Substitutions in an antibody Fv against an HTH luxR-type protein

The target was an HTH luxR-type domain-containing protein from Actinomycetota.

Target (residues written without a prefix): MSRADEDPELTREDIVLLQAMSTDDTLEAIARRLDTSVRTLRRRSRSLHDRIGVSGRVEAAVWAACRGLVSR

Starting Fv (heavy chain H:, light chain L:, each numbered sequentially): VH: QVQLQQPGAELVKPGASVKMSCKASGYTFTSSDITWVKQRPGQGLEWIGDILVSYKYANYNEKFKSKATLTVDTSSSTAYMQLRSLTSEDSAVYYCARDSNGYIGNGPYSDYWGQGTSVTVSS VL: DIVLTQSPVSLAVSLGQRATISCRASESVELLNKNFLYWYQQKPGQAPKLLIYRASNLQSGIPARFSGSGSRTDFTLTIHPVEADDVATYYCQQAKINSSTFGGGTKLEIK

The two are predicted to dock like this:
Amino acid sequence: MSRADEDPELTREDIVLLQAMSTDDTLEAIARRLDTSVRTLRRRSRSLHDRIGVSGRVEAAVWAACRGLVSR
Amino acid sequence: QVQLQQPGAELVKPGASVKMSCKASGYTFTSSDITWVKQRPGQGLEWIGDILVSYKYANYNEKFKSKATLTVDTSSSTAYMQLRSLTSEDSAVYYCARDSNGYIGNGPYSDYWGQGTSVTVSS
Amino acid sequence: DIVLTQSPVSLAVSLGQRATISCRASESVELLNKNFLYWYQQKPGQAPKLLIYRASNLQSGIPARFSGSGSRTDFTLTIHPVEADDVATYYCQQAKINSSTFGGGTKLEIK
Repeated sequence: MSRADEDPELTREDIVLLQAMSTDDTLEAIARRLDTSVRTLRRRSRSLHDRIGVSGRVEAAVWAACRGLVSR
Repeated sequence: QVQLQQPGAELVKPGASVKMSCKASGYTFTSSDITWVKQRPGQGLEWIGDILVSYKYANYNEKFKSKATLTVDTSSSTAYMQLRSLTSEDSAVYYCARDSNGYIGNGPYSDYWGQGTSVTVSS
Repeated sequence: DIVLTQSPVSLAVSLGQRATISCRASESVELLNKNFLYWYQQKPGQAPKLLIYRASNLQSGIPARFSGSGSRTDFTLTIHPVEADDVATYYCQQAKINSSTFGGGTKLEIK
């Protein structure tokens, strides 16, 4: 029971952000695709990384791939 | 309280396009997603796609990528679906639905539905 | 795409009895330790109505005689006891990630 709840709760927006940030695209290209600013994108990414316990974009992509949220 | 208002019927000619609305009220429009579903007479439900209102980001069923375009106008709390190059196969009822505010992954569940727009494609 | 296969295609059940509807997925609908499987009721001329979310959670306002169970690929909607108001078509849906599919539907009638 406790182990089944170890992963953080993720919103639909969090998953979209993880998927977009798990590509080779620049932050500017991602922000344009998601109709937001680079500043907002960085802020949301930092918050997300803190919640899932990773320190950067590469580690976040690995975290997501191991959970089936993005392609390997 | 939560309502999704759709036009009741659209009569269109083959080859034309139609853009139908889904006007939301009774909740914060940008806090939820909108799902679109097709149902031909006497047939089952088909998922067309959904749109994350906050990101204006659409996901499509591959079958509908060349047929449908999903958009939103946040100033009017309205979602739109445009269908292009209409044929008789596009004659159906089209529903919009609000996806719930669930926080567990990307698993929306459609808790409020519009009454549907009946599209008839005839020469 | 995850294909959902419902069985039976139709069934007739006497008032007061149990109706059991199966939904089987071509691959697991489990993500982040949750099953993204949903049940809807649709009566003629009406929009679908949500009954069960994430396999087993009863939607607010839905009678407790509706229940959902199952995990990963095998899911069941149970109606007990069946009432006249339950005459409808029932659909399962998966919405695991980025896309969604519906089952083909199961028509319930009173015997």

All structures and changes in binding described here were predicted, not measured.

1. If tested, H:Y57N + H:I104S + L:I97Y should come out far behind the starting design. H:Y57 had rested against V16 and L34, L:I97 against I15 and L69, and H:I104 had grazed L10. The variant could not be placed reliably on the target. Disrupted hydrophobic packing was a plausible cause, but no single substitution could be blamed.

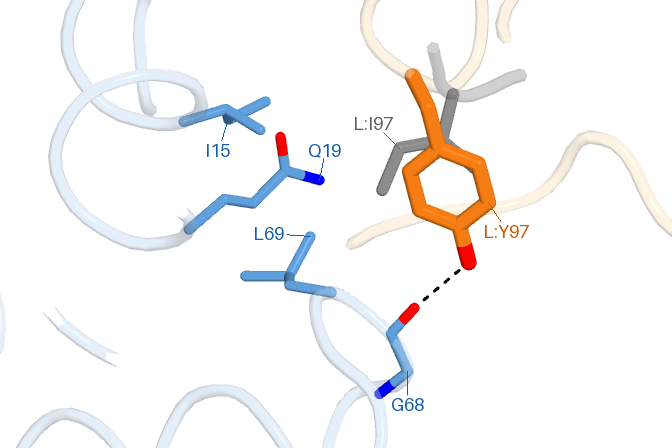
L:I97Y near target I15, Q19 and L69, with the old side chain gray, the new one orange and target residues blue. Only one of the repeated predictions is pictured each time, with dashes for its possible hydrogen bonds; the text goes by what most predictions agree on, which may be fewer bonds.

2. In silico, L:L32Y + L:I97E lowered affinity sharply. L:L32 had lain against D7 and R67, and no dependable binding geometry emerged for the variant. Glutamate at L:97 would bring a charge beside nonpolar I15 and L69, which may have been costly, as may the larger tyrosine at L:32.

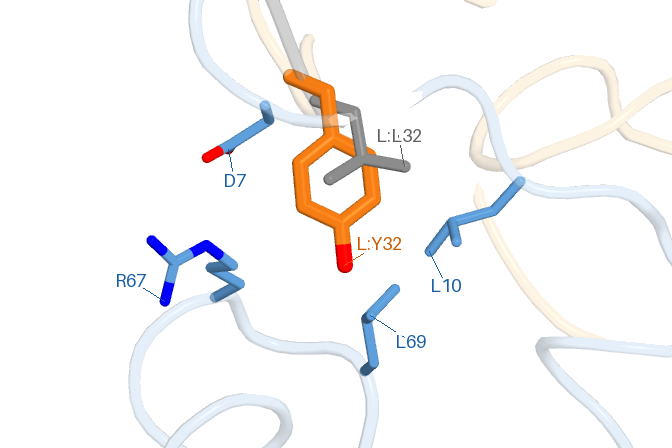
L:L32Y, overlaid on the earlier design's pose, near target D7, R67 and L69.

3. My read on H:D50E + L:I97F: probably a large loss in affinity. H:D50 had formed a salt bridge with R12, and the new complex was too uncertain to interpret. Glutamate kept the charge and phenylalanine the hydrophobicity, so added size or altered shape was a possible cause.

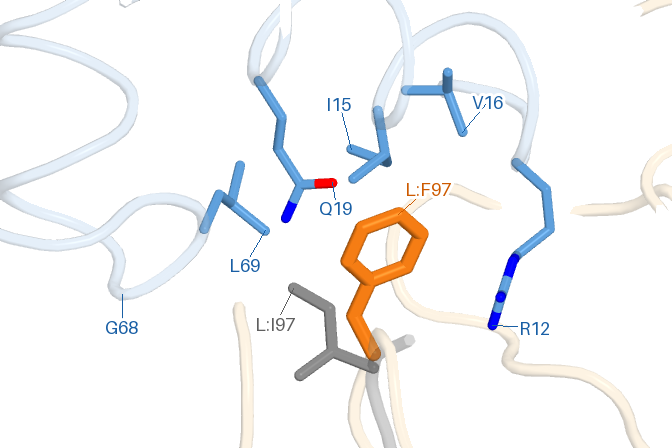
L:I97F near target I15, Q19 and L69.

4. With H:P108D, affinity for the target was predicted to increase. The proline, in CDR-H3, had only brushed R12, and the aspartate made no lasting target contact, so direct contacts did not explain the gain. Replacing proline may have let the loop settle differently. This variant became the best design so far.

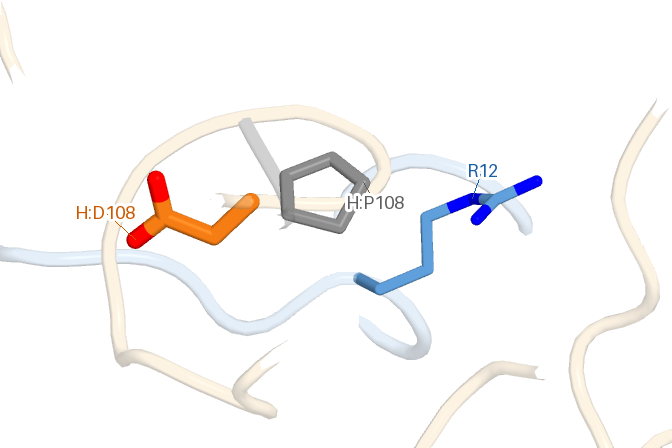
H:P108D near target R12.

5. L:N33R + L:I97F on the target: probable severe impairment. L:N33 had lightly touched A4, L:I97 had packed against L69, and the variant had no trustworthy placement. Every step replacing L:I97 had now fared badly, suggesting a snug site for isoleucine, although that position was never changed alone.

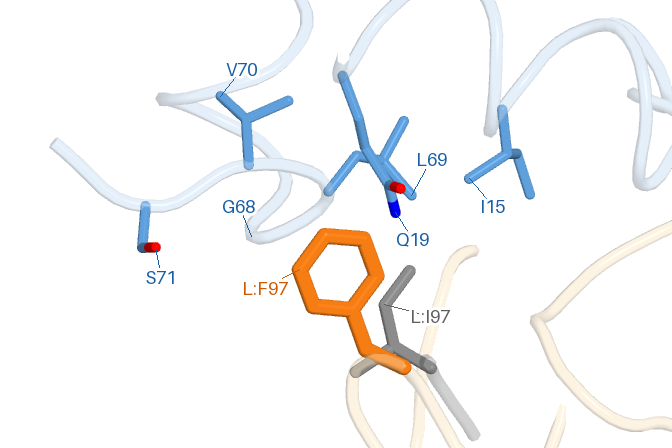
L:I97F near target I15, G68, L69 and V70.

6. If tested, H:Y55Q + H:G102I + H:Y103T should fall far behind the best design so far. H:Y55 had packed against E13, V16, L34 and R44 and hydrogen-bonded to R44. H:Y103 had leaned on E9, while H:G102 skimmed L10, T11 and R12. The new contacts could not be assigned with confidence. Losing aromatic surface or crowding the glycine position could each have contributed.

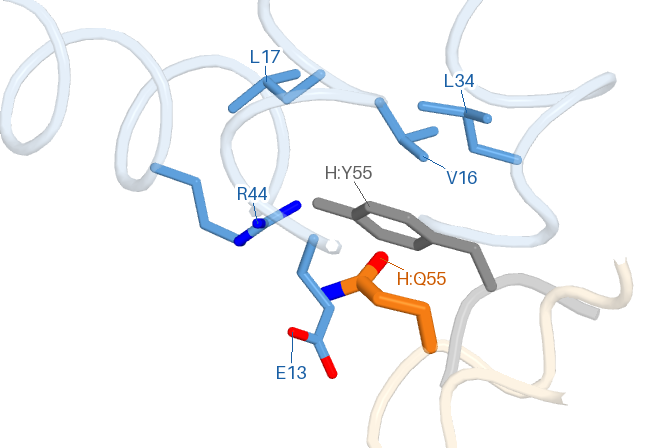
H:Y55Q near target E13, V16, L34 and R44.

7. In silico, H:D33R raised affinity, and it was carried forward. The CDR-H1 aspartate had formed a salt bridge with R12, whereas arginine packed against R12 despite their like charges. H:D50 also lost its salt bridge to R12, and H:Y103 gained packing against L10. Packing apparently mattered more here than pairing charges with R12.

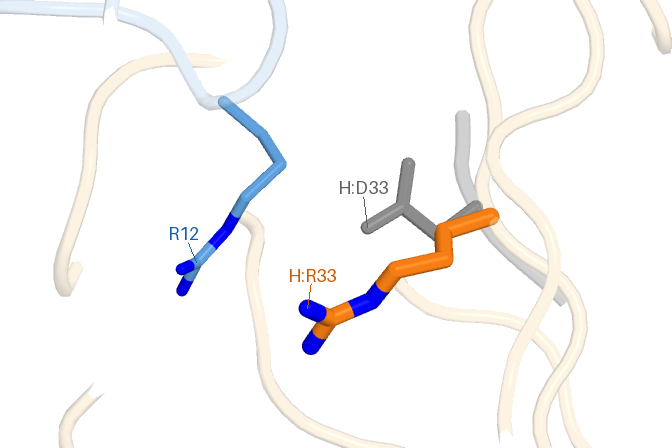
H:D33R beside target R12.

8. My read on H:Y57H: probably no real difference in affinity. The CDR-H2 tyrosine had covered V16 and L34, while the smaller histidine reached only V16. Contact with L34 from this position therefore seemed dispensable. The best design so far kept its tyrosine.

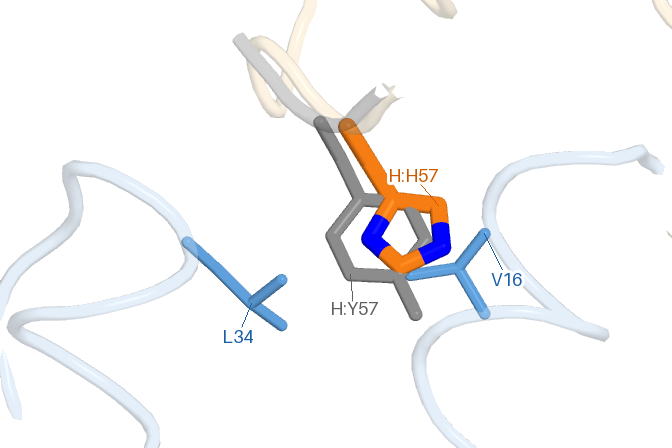
H:Y57H near target V16 and L34.

9. With H:S31D + H:R33Q + H:I104T, affinity was expected to increase, and all three were kept. Neither residue at H:31 held a steady target contact. H:Q33 preserved packing against R12 without the like charge. H:T104 retained isoleucine's backbone-to-backbone hydrogen bond with L10 and exchanged its packing for another hydrogen bond to that backbone, which a hydroxyl can supply. H:Y103 likewise traded packing against L10 for a backbone hydrogen bond, and L:L31 gained contact with G68. Reduced repulsion and better hydrogen bonding were both plausible reasons, but could not be separated.

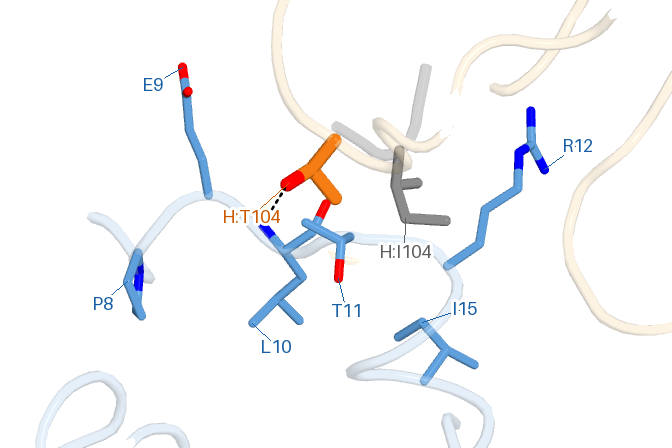
H:I104T near target E9, L10 and T11.

10. H:S110L on the target: probable impairment. Neither serine nor leucine at this CDR-H3 position made persistent contact with the target. Elsewhere, H:S100 and H:N101 lost their backbone hydrogen bonds to R12, although H:Q33 gained a hydrogen bond to it. The bulkier side chain may have disturbed the loop, and the serine stayed.

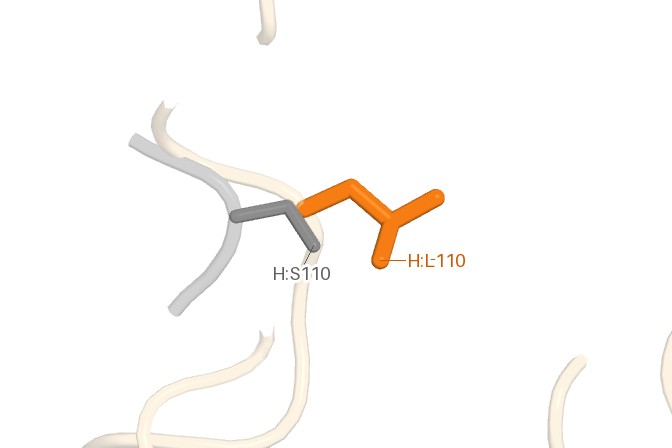
H:S110L, with no target residue close enough to be drawn.

11. If tested, H:Y103D + L:L32Y should come out far behind the best design so far. H:Y103 had packed against T11, R12 and I15 while its backbone bonded to that of L10, and L:L32 had sat against R67 and L69. No reliable complex emerged. Aspartate probably could not replace the ring's surface, but L:L32Y, also present in step 2, was suspect too.

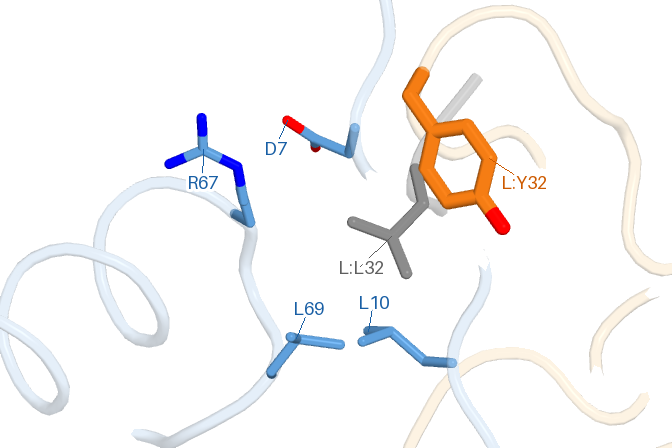
L:L32Y, superimposed on the earlier design's pose, near target L10, R67 and L69.

12. In silico, H:Y57H + H:G102D raised affinity, and both were carried forward. Histidine again kept V16 and gave up L34. H:D102 only grazed L10 and R12, but neighbouring H:N101 gained packing against E13. Since H:Y57H alone had been neutral, albeit in an earlier design, H:G102D was the likelier contributor, perhaps by restricting a flexible loop.

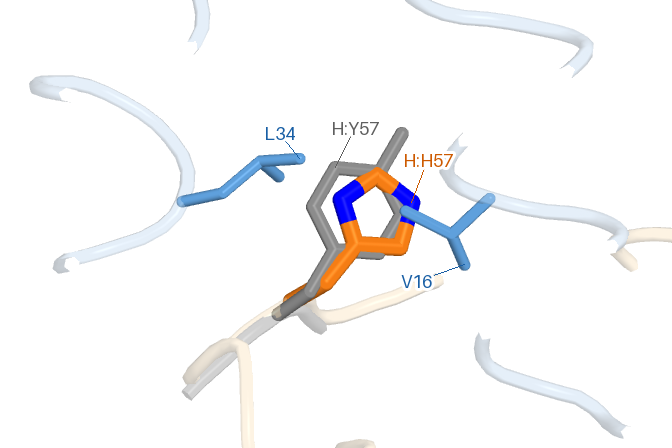
H:Y57H beside target V16 and L34.

13. My read on H:L52I: probably a loss in affinity. The CDR-H2 leucine had reached R12, E13 and V16, whereas isoleucine reached only R12, and H:S54 also lost its packing against E13. Isoleucine branches closer to the backbone, a shape that apparently fitted this surface less well. Leucine was retained.

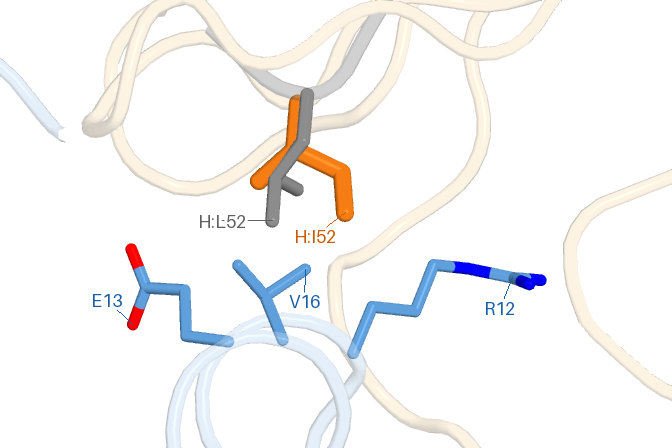
H:L52I near target R12, E13 and V16.

14. With H:N101Y + L:L32W + L:N98H, affinity was predicted to decrease steeply. The binder shifted, and L:W32 lay against E9 and L10, whereas leucine had met R67 and L69. H:Y101 lost the backbone hydrogen bond with R12 and scarcely reached E13. H:S100 and H:Y103 lost their backbone hydrogen bonds too. L:H98 kept the bond to Q19 and added one to the L69 backbone, while H:N106 and L:K34 engaged E9. These additions seemingly could not repay the loosening of CDR-H3.

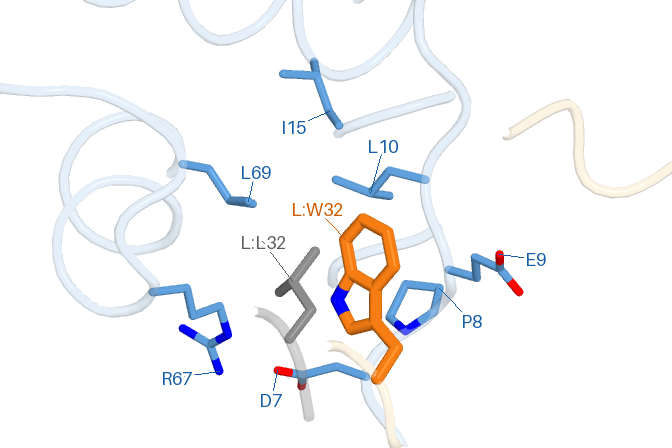
L:L32W near target E9, L10, R67 and L69.

15. H:T104V + L:L31F on the target: probable severe impairment. Valine, lacking threonine's hydroxyl, kept only the backbone-to-backbone hydrogen bond with L10. In CDR-L1, phenylalanine held L69 but lost G68. L:L32 also lost L69 and H:N101 lost E13, although H:Y55 gained T36. Either the missing hydroxyl or the bulky ring could have been responsible, and neither substitution was kept.

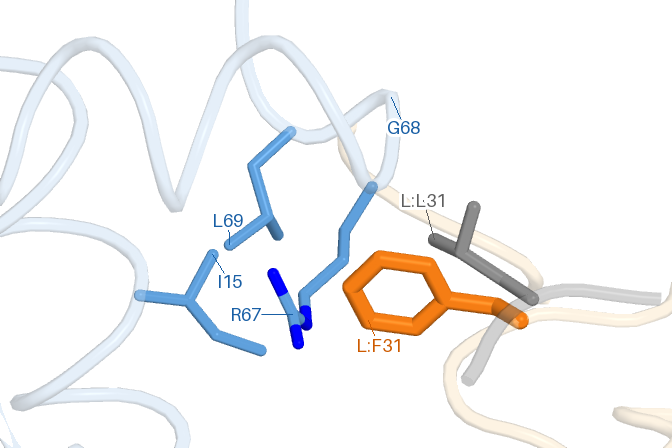
L:L31F near target R67, G68 and L69.

The best design overall came from step 12 and carried H:S31D + H:D33Q + H:Y57H + H:G102D + H:I104T + H:P108D. It was predicted to bind far better than the start, with a confidently modelled interface.

Final Fv: VH: QVQLQQPGAELVKPGASVKMSCKASGYTFTDSQITWVKQRPGQGLEWIGDILVSYKHANYNEKFKSKATLTVDTSSSTAYMQLRSLTSEDSAVYYCARDSNDYTGNGDYSDYWGQGTSVTVSS VL: DIVLTQSPVSLAVSLGQRATISCRASESVELLNKNFLYWYQQKPGQAPKLLIYRASNLQSGIPARFSGSGSRTDFTLTIHPVEADDVATYYCQQAKINSSTFGGGTKLEIK

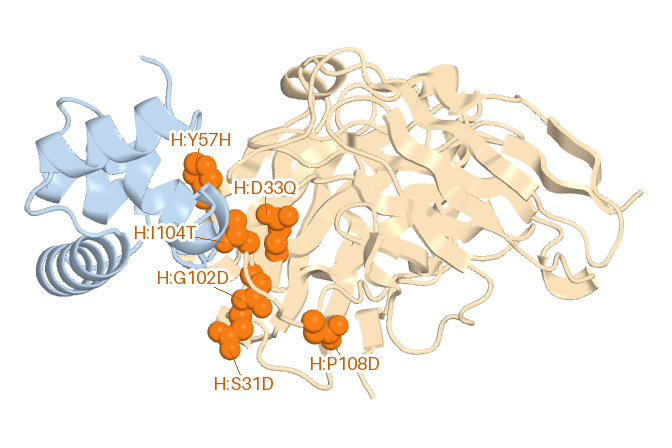
The whole final complex, with the target pale blue, the binder pale orange and side chains that differ from the start as orange spheres.

For this target, the predictions favored a CDR-H3 whose backbone hydrogen-bonded to L10 and R12 through H:100, H:101, H:103 and H:104, with an aromatic ring at H:103 and a small hydroxyl side chain at H:104. Aspartate suited H:108 and probably H:102, despite little direct contact. Beside R12, neutral glutamine at H:33 served without a salt bridge.

Around E13, V16 and L34, they favored leucine at H:52, tyrosine at H:55 and either tyrosine or histidine at H:57. Aliphatic side chains at L:31, L:32 and L:97 gathered around L69, while H:S54, H:K56 and L:N98 supplied polar partners for E13, D35 and Q19, respectively.

The predictions argued against isoleucine at H:52 and leucine at H:110. On the evidence of combined substitutions only, they also disfavored removing the tyrosines at H:55 and H:103, putting aromatic rings at L:31, L:32 or L:97, and placing an acid at L:97.